# Side-chain swaps in a minibinder against a bacterial acetyltransferase

The target was a bacterial acetyltransferase.

Target sequence: MSAGRKILTFVAGATAVGGFLVDWNRTHLFNPDWPPHARFHDAQTISIGALLGTAGLIALRQGERGTAPGALLPAFFWASMGTAFAFPGAEGLQSEFPDRVPRLGGVWIDERFAAAGMLGLGVLGYTLERRQG

Starting binder sequence: DPTADNYALAFDVVRDAVSSPAGPRAYIPFVFDIIEILDDDVDDDEFFERFKEAAERYYALRDRLAAQ

Here is the predicted structure of the unmutated complex.
């Protein structure tokens, strides 16, 4: 497997399992302070990540014609995470669980950095795969 | 269509994983199984057969974990 394809596979796989690893606990889905409808929307976030990530893995099965959807499907998840910060009142995990979020030089290393990192890896993987093929 | 069959199977597993108490724990190895099949670069028929076997392992693991 080429380097670009390895990166795209990692991004798709991480998208597929990420919601279960990060949100299937008391900081999110099972948070006793969340009303039921907020819990529903987090369940939707977990579900969308699993669907987009797994679909991205299946798209990557399709060789060259699958490279673009294999990169794009997971990218929708991380792009939506990044754009969530544009909505009024939306704040990173540190707003509720500051002990769970690193802080470097007064900057919270929250979900916007995960989104930027994963989108960056997706662009890198796609670019490397297209140059190889 | 092998592509449609692969997506249908993936959707079924994801749906189960989010609706089963042990689903999330069993789903992670299932994703790693898919990645392994991709790395082996097998043909469409072999991909679908191994993907079905991975799904069967997911359901078996989900049941085993739920029984604990």
């Amino acid at each position: 497997m080429s380097a670009g394809r390895k990166i795209l596979t990692f991004v798709a796989g991480a998208t597929a399992v990420g919601g279960f690893l990060v949100d299937w606990n008391r900081t999110h889905l099972f948070n006793p302070d969340w009303p039921p409808h907020a819990r529903f929307h987090d369940a939707q976030t977990i579900s969308i990540g699993a669907l987009l990530g797994t679909a991205g893995l299946i798209a990557l099965r399709q060789g060259e014609r699958g490279t673009a959807p294999g990169a794009l499907l997971p990218a929708f998840f991380w792009a939506s995470m990044g754009t969530a910060f544009a909505f009024p009142g939306a704040e990173g995990l540190q707003s509720e669980f500051p002990d769970r979020v690193p802080r470097l030089g007064g900057v919270w290393i929250d979900e916007r950095f995960a989104a930027a990192g994963m989108l960056g890896l997706g662009v890198l993987g796609y670019t490397l795969e297209r140059r190889q093929g | 269509d092998p592509t449609a069959d692969n997506y249908a199977l993936a959707f079924d597993v994801v749906r189960d994983a989010v609706s089963s108490p042990a689903g999330p724990r069993a789903y992670i190895p299932f994703v790693f199984d898919i990645i392994e099949i991709l790395d082996d670069d097998v043909d469409d028929d072999e991909f679908f057969e191994r993907f079905k076997e991975a799904a069967e392992r997911y359901y078996a693991l989900r049941d085993r974990l739920a029984a604990q």

All structures and all verdicts on binding were computed, not measured.

## The helical surface from target Phe20 to Arg61

The first candidate was Pro24Phe/Tyr27Ile, in binder helix 2. Pro24 had rested on the target's Phe20 and Trp24, while Tyr27 lay against Ala16, Val17, Phe20 and Ala50 and hydrogen-bonded to Thr54. Against the starting sequence, the pair likely lost on binding by a wide margin. The binder could not be placed reliably, which left no new contacts to inspect and no way to apportion the loss.

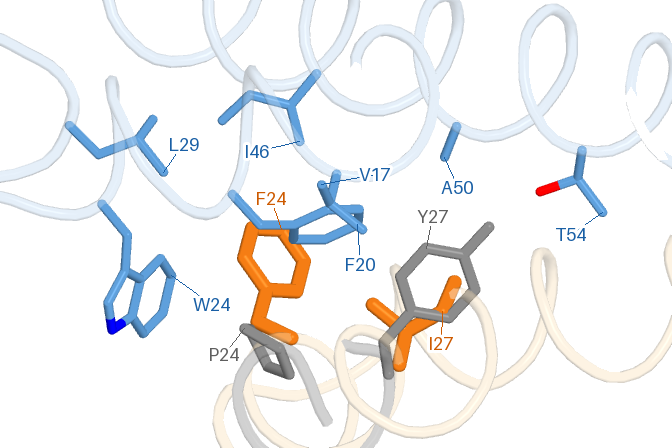
Binder swaps Pro24Phe/Tyr27Ile, with old side chains in gray, new ones in orange, and target residues including Val17, Phe20, Trp24 and Thr54 in blue. These views use one predicted model apiece and draw its polar contacts as dashes; some don't hold up in repeat predictions, and the text doesn't count them.

Val14Ala/Leu38Glu changed a helix 1 valine that touched target Ala50 and Leu51, and a helix 2 leucine that touched target Leu57 and Arg61. With both installed, the design was predicted to be an inferior binder. Ala14 reached only Ala50. Glu38 kept Arg61 but left Leu57, and both it and binder Asp41 formed salt bridges with target Arg5. The new charge pairs apparently did not repay the lost nonpolar packing.

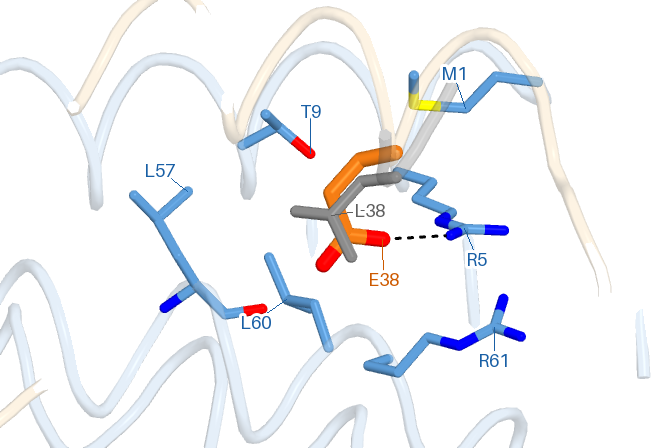
Binder swap Leu38Glu among target Arg5, Thr9, Leu57, Leu60 and Arg61.

Tyr7Asn/Ile34Glu replaced a helix 1 tyrosine lying on target Ala55 and Ile58, and a helix 2 isoleucine lying on target Leu57. The computed verdict was a large regression from the parent sequence. No dependable binding arrangement emerged. Putting polar groups against nonpolar target residues may have been costly, but there were no contacts to confirm it.

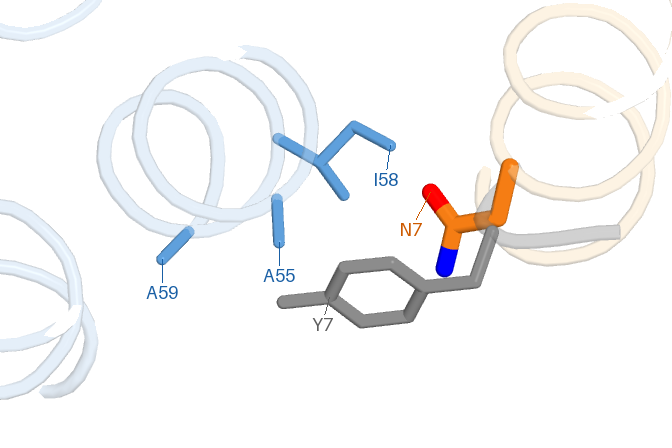
Binder swap Tyr7Asn beside target Ala55, Ile58 and Ala59.

Tyr27Phe/Phe48Ser removed the hydroxyl from the tyrosine that bonded to target Thr54, and replaced a helix 3 phenylalanine that had no steady target contact. This variant was expected to bind more tightly, and it became the parent sequence. Phe27 gave up the hydrogen bond but kept target Ala16, Val17, Phe20 and Ala50. Ser48 made no steady contact, and binder Phe47 lost touch with target Ile58. A plain ring may suit the largely nonpolar patch around position 27, though the contacts did not explain the gain and neither swap was tested alone.

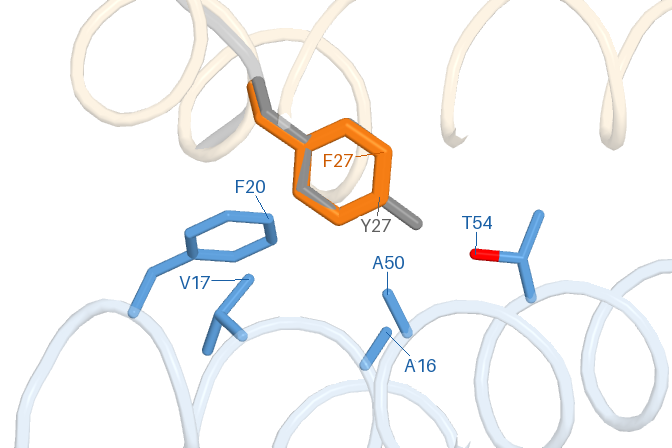
Binder swap Tyr27Phe with target Ala16, Val17, Phe20, Ala50 and Thr54.

## The edges at target Trp24 and Gln62

Pro24Phe was then tried alone, replacing the proline that sat against target Phe20 and Trp24. The model indicated that the binder might well bind far less avidly. Phe24 kept both partners and added target Leu21, while binder Ile28 lost its own contact with Leu21. The larger residue may have displaced its neighbor, or proline's constrained backbone may have helped shape this part of helix 2.

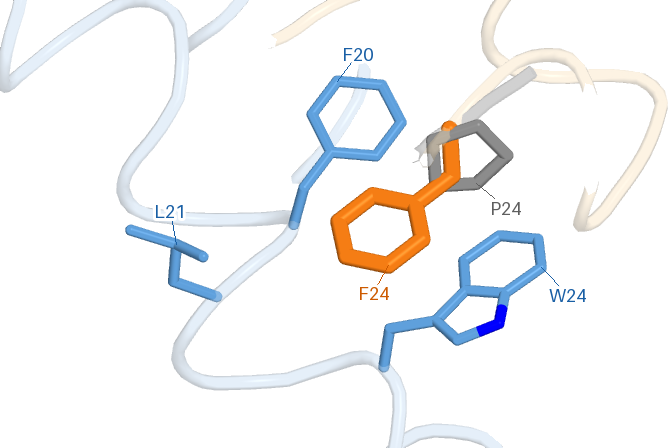
Binder swap Pro24Phe beside target Phe20, Leu21 and Trp24.

Thr3Val/Arg15Phe altered helix 1, where Thr3 had hydrogen-bonded to target Gln62 and Arg15 had no lasting partner on the target. Predicted recognition of the target improved, and both swaps entered the parent sequence. Val3 leaned on Gln62, and Phe15 reached target Leu51. Along the same binder helix, Ala10, Phe11 and Val14 gained target Ile58, Ala55 and Thr54, respectively, while Asn6 eased away from Ile58. Helix 1 seemed to have settled into broader nonpolar contact, although neither swap could be credited separately.

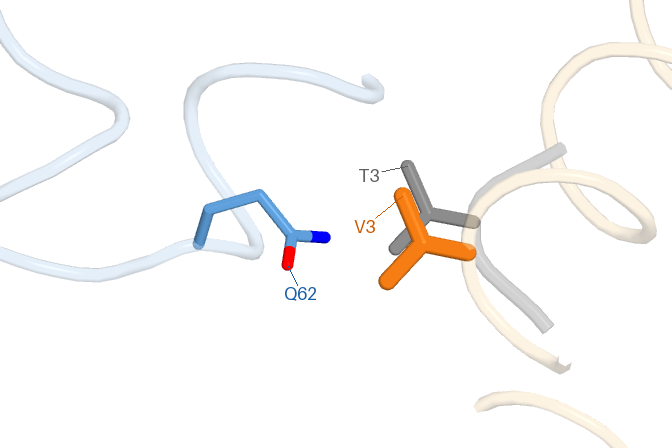
Binder swap Thr3Val next to target Gln62.

## The nonpolar middle of the interface

Ile28Trp/Ile34Phe put aromatic rings at two helix 2 positions. Ile28 had touched target Val17 and Leu21, and Ile34 had touched target Leu57. Against the parent sequence, the pair was predicted to lose heavily on binding. Trp28 held only Val17, while Phe34 touched Leu57 and target Ile58. Binder Phe51 lost Ile58, and binder Tyr7 lost a hydrogen bond it had been making to the backbone of target Ala59. The rings were probably too bulky to fit without disturbing other contacts.

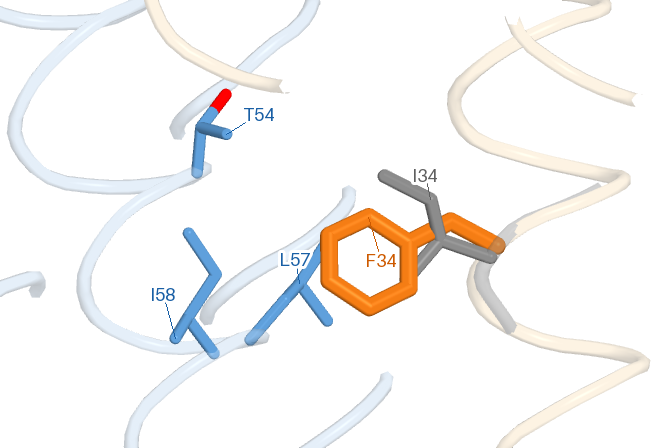
Binder swap Ile34Phe facing target Thr54, Leu57 and Ile58.

Phe11Leu/Ala17Thr changed two helix 1 residues: Phe11 had covered target Leu51 and Ala55, and Ala17 had only grazed target Phe20. With these swaps, the candidate was modelled as an inferior binder. Thr17 made fuller contact with Phe20, but Leu11 scarcely reached Leu51 and no longer met Ala55. Binder Ala10 also lost target Ile58. Leucine plausibly lacked the reach and flat surface of the ring.

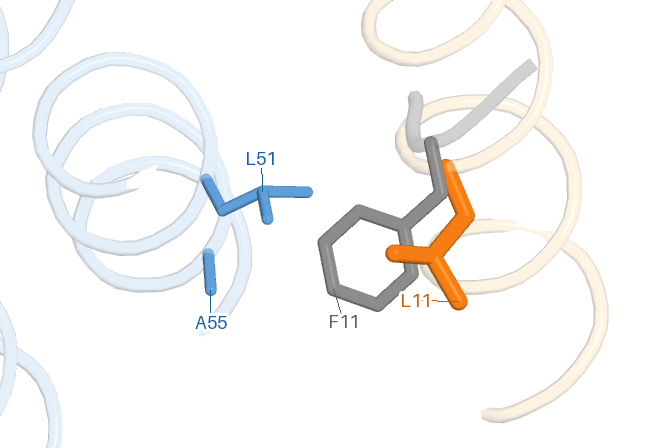
Binder swap Phe11Leu over target Leu51 and Ala55.

Val31Lys/Ile35Val lay in helix 2, where Val31 had nestled against target Gly13, Ala16 and Val17, and Ile35 touched target Thr9. The calculation showed a regression from the parent sequence. Val35 retained Thr9, and Lys31 retained Gly13 and Val17 but lost Ala16. The shallow surface formed by glycine and alanine probably suits a compact nonpolar residue better than a long charged one, though the shortening at position 35 may also have mattered.

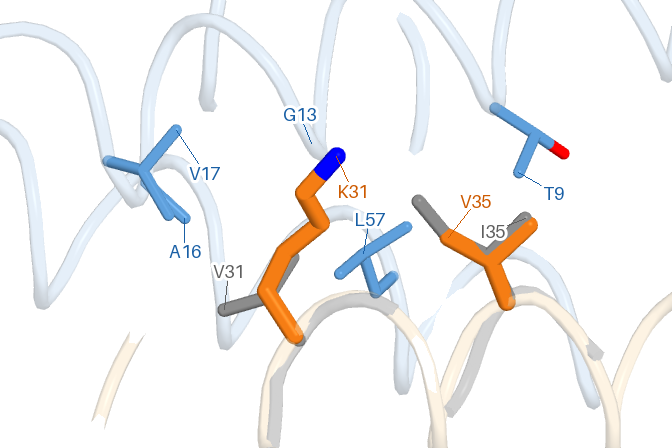
Binder swaps Val31Lys/Ile35Val with target Thr9, Gly13, Ala16, Val17 and Leu57.

Leu38Phe/Phe51Leu exchanged residue types between helices 2 and 3. Leu38 had contacted target Leu57 and Arg61, and Phe51 had contacted target Ile58. This variant was expected to bind much less tightly than the parent sequence. Phe38 kept its partners and added target Thr9, but Leu51 only brushed Ile58, and binder Asp39 lost target Met1. Crowding at one site and a gap at the other could both have contributed.

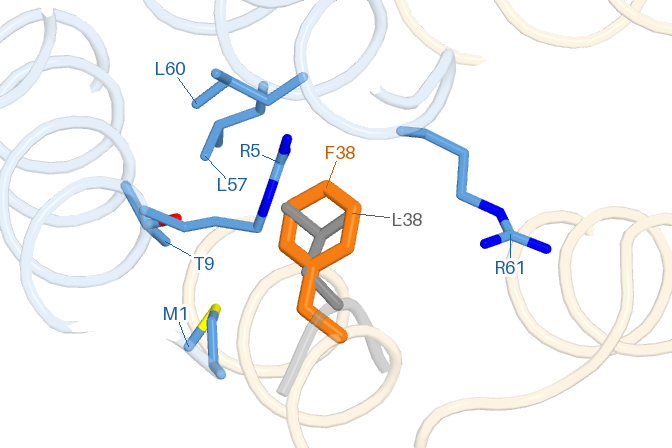
Binder swap Leu38Phe among target Met1, Thr9, Leu57, Leu60 and Arg61.

Ala17Met lengthened the helix 1 residue that had just skimmed target Phe20. By prediction, the binder would bind far less avidly. Met17 settled onto Phe20, but binder Val18 lost its contact with that ring. As with threonine earlier, more contact from position 17 came with a poorer result, suggesting that there was little spare room here.

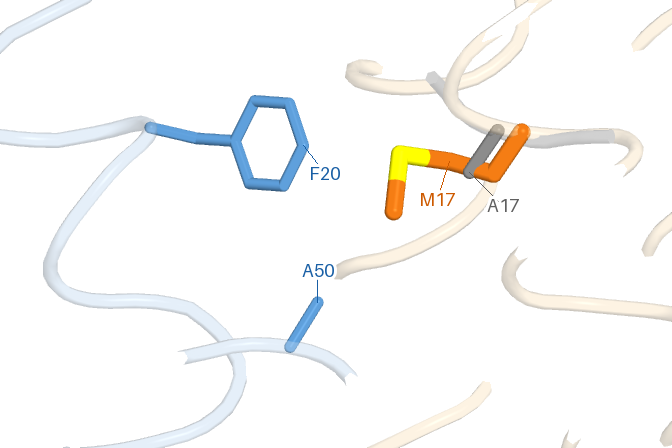
Binder swap Ala17Met near target Phe20 and Ala50.

## Around target Ile58 and Arg61

Asn6Asp placed a negative charge on a helix 1 residue that had been in marginal contact with target Ile58. Computed recognition of the target improved, and the swap joined the parent sequence. Asp6 formed a salt bridge with target Arg61. That arginine also gained hydrogen bonds from binder Ser48 and the backbone of binder Asp44, while losing one from the backbone of binder Val42. Binder Leu38 picked up target Leu60. Since aspartate is about the size of asparagine, it likely added charge pairing without crowding.

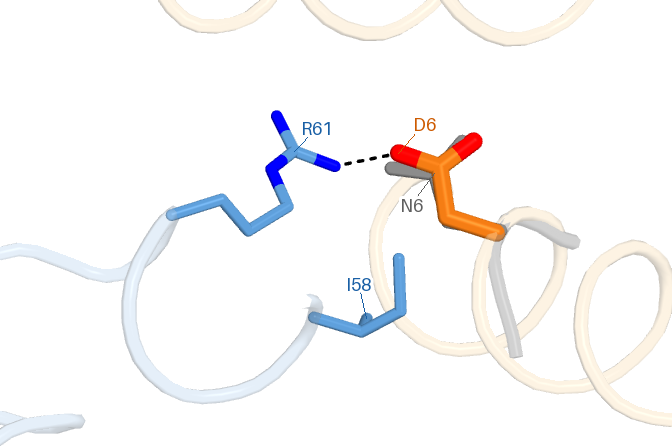
Binder swap Asn6Asp with target Ile58 and Arg61.

Val14Ile/Leu38Val enlarged a residue touching target Ala50, Leu51 and Thr54, and shortened one touching target Leu57, Leu60 and Arg61. Against the parent sequence, the pair likely lost a great deal of binding. Ile14 kept the same partners, whereas Val38 left all of leucine's and met only target Thr9. Binder Ile35 gained Leu57, but binder Val3, Tyr7 and Ala10 lost their links to target Gln62, Ala59 and Ile58, respectively. Valine seemed too short at position 38, and the extra bulk at position 14 may have shifted helix 1.

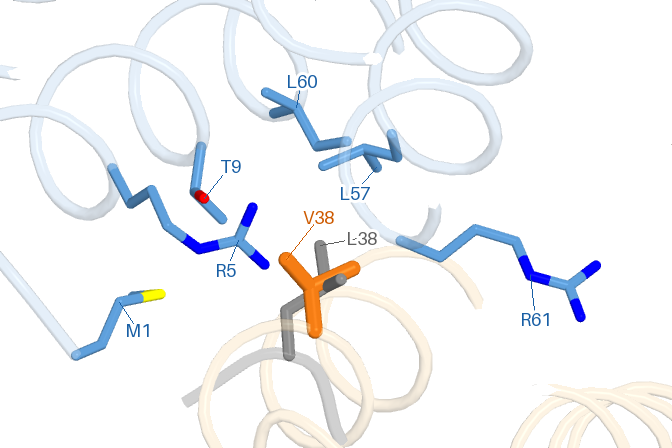
Binder swap Leu38Val among target Thr9, Leu57, Leu60 and Arg61.

Tyr7Trp/Ile34Phe enlarged two binder residues. Tyr7 had lain on target Ala55 and Ile58 and bonded to the Ala59 backbone, and Ile34 had touched target Leu57. With both installed, the candidate was predicted to be a greatly inferior binder. Trp7 touched all three of tyrosine's partners but made no hydrogen bond, and Phe34 again spanned Leu57 and Ile58. Binder Val18 gained target Ser47, but binder Phe27, Leu38 and Phe47 lost target Ala50, Leu60 and Ile58, respectively. Both candidates containing Phe34 fared badly, which suggested crowding, although that swap was never isolated.

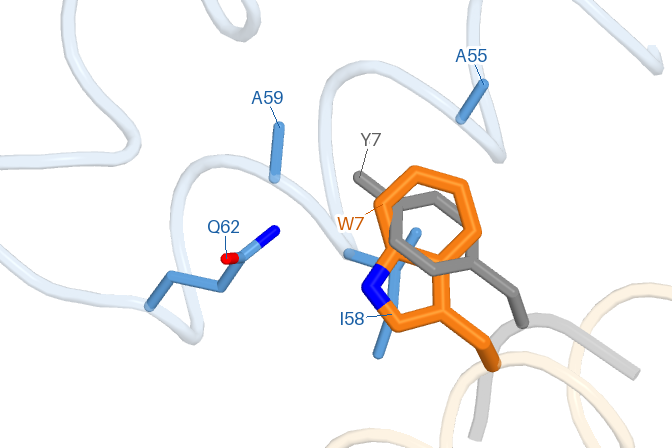
Binder swap Tyr7Trp beside target Ala55, Ile58, Ala59 and Gln62.

Asp6Ser/Asp44Asn neutralized the two binder residues, in helices 1 and 3, that formed salt bridges with target Arg61. The modelled result was a steep regression from the parent sequence. Ser6 touched target Ile58, and Asn44 held Arg61 by hydrogen bonding alone. New hydrogen bonds linked binder Tyr7 to target Gln62 and the binder's Val42 backbone to Arg61, but binder Ala10 and Phe11 lost their packing against the target. Neutral hydrogen bonds apparently could not stand in for charge around the arginine.

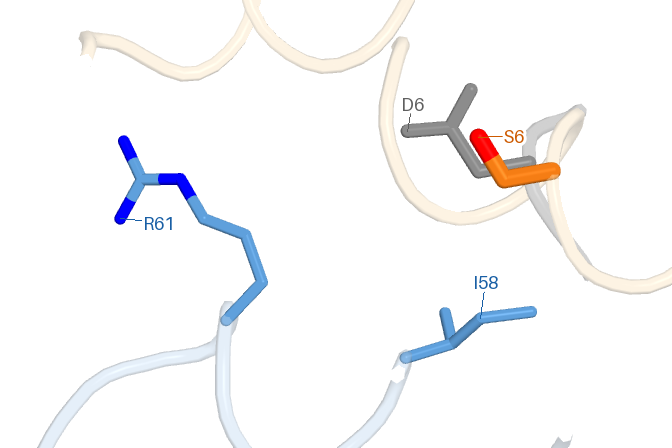
Binder swap Asp6Ser with target Ile58 and Arg61.

## Target Leu51 and the Phe20–Trp24 patch

Phe15Lys/Pro24Ile replaced the binder ring resting on target Leu51 and the proline resting on target Phe20 and Trp24. The variant was expected to bind less tightly than the parent sequence. Lys15 found no steady partner. Ile24 kept both aromatic contacts, and binder Pro21 gained Trp24. Losing the Leu51 contact was a plausible cause, as was losing the proline, since every candidate that replaced Pro24 fell behind.

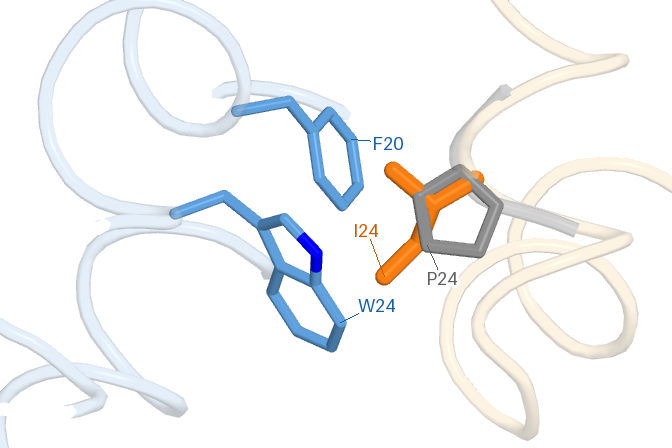
Binder swap Pro24Ile against target Phe20 and Trp24.

## The whole interface

The best design overall was the Asn6Asp candidate, which carried Thr3Val/Asn6Asp/Arg15Phe/Tyr27Phe/Phe48Ser relative to the start. It was predicted to bind far better than the starting binder, and its interface was modelled with confidence.

Final binder sequence: DPVADDYALAFDVVFDAVSSPAGPRAFIPFVFDIIEILDDDVDDDEFSERFKEAAERYYALRDRLAAQ

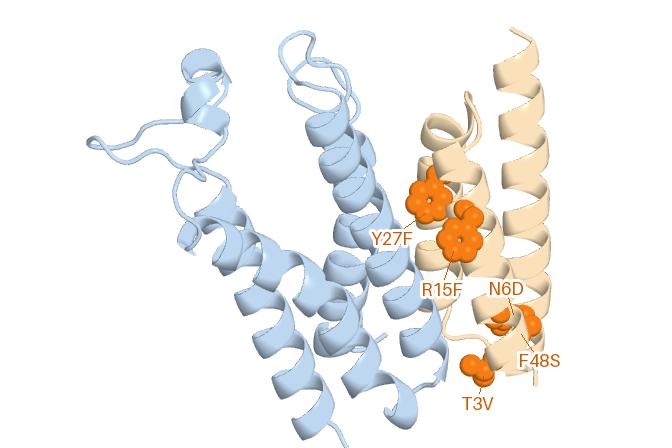
The final complex, with the target in pale blue, the binder in pale orange and the side chains that differ from the start as orange spheres.

For this target, the predictions favored a broad, closely fitted nonpolar face. On binder helix 1, that meant aromatic residues at positions 7, 11 and 15 over target Leu51, Ala55 and Ile58, with Tyr7 also bonding to the target backbone. Small nonpolar residues at positions 3, 10, 14 and 18 filled out that face. On helix 2, the favored set was Pro24 and Phe27 near target Phe20, followed by aliphatic Ile28, Val31, Ile34, Ile35 and Leu38. Binder Phe47 and Phe51 covered target Ile58 from helix 3.

The main polar preference was for negative charge around target Arg61, supplied by binder Asp6 and Asp44 and supported by a hydrogen bond from Ser48.

Single swaps gave the firmest guidance, favoring aspartate over asparagine at binder position 6, alanine over methionine at 17, and proline over phenylalanine at 24. Paired swaps argued, less specifically, against larger rings at 7, 28, 34 and 38, shorter side chains at 11, 14, 38 and 51, and charges at 15, 31, 34 and 38. Above all, the predictions disfavored added bulk that won a new contact at the expense of those its neighbors already made.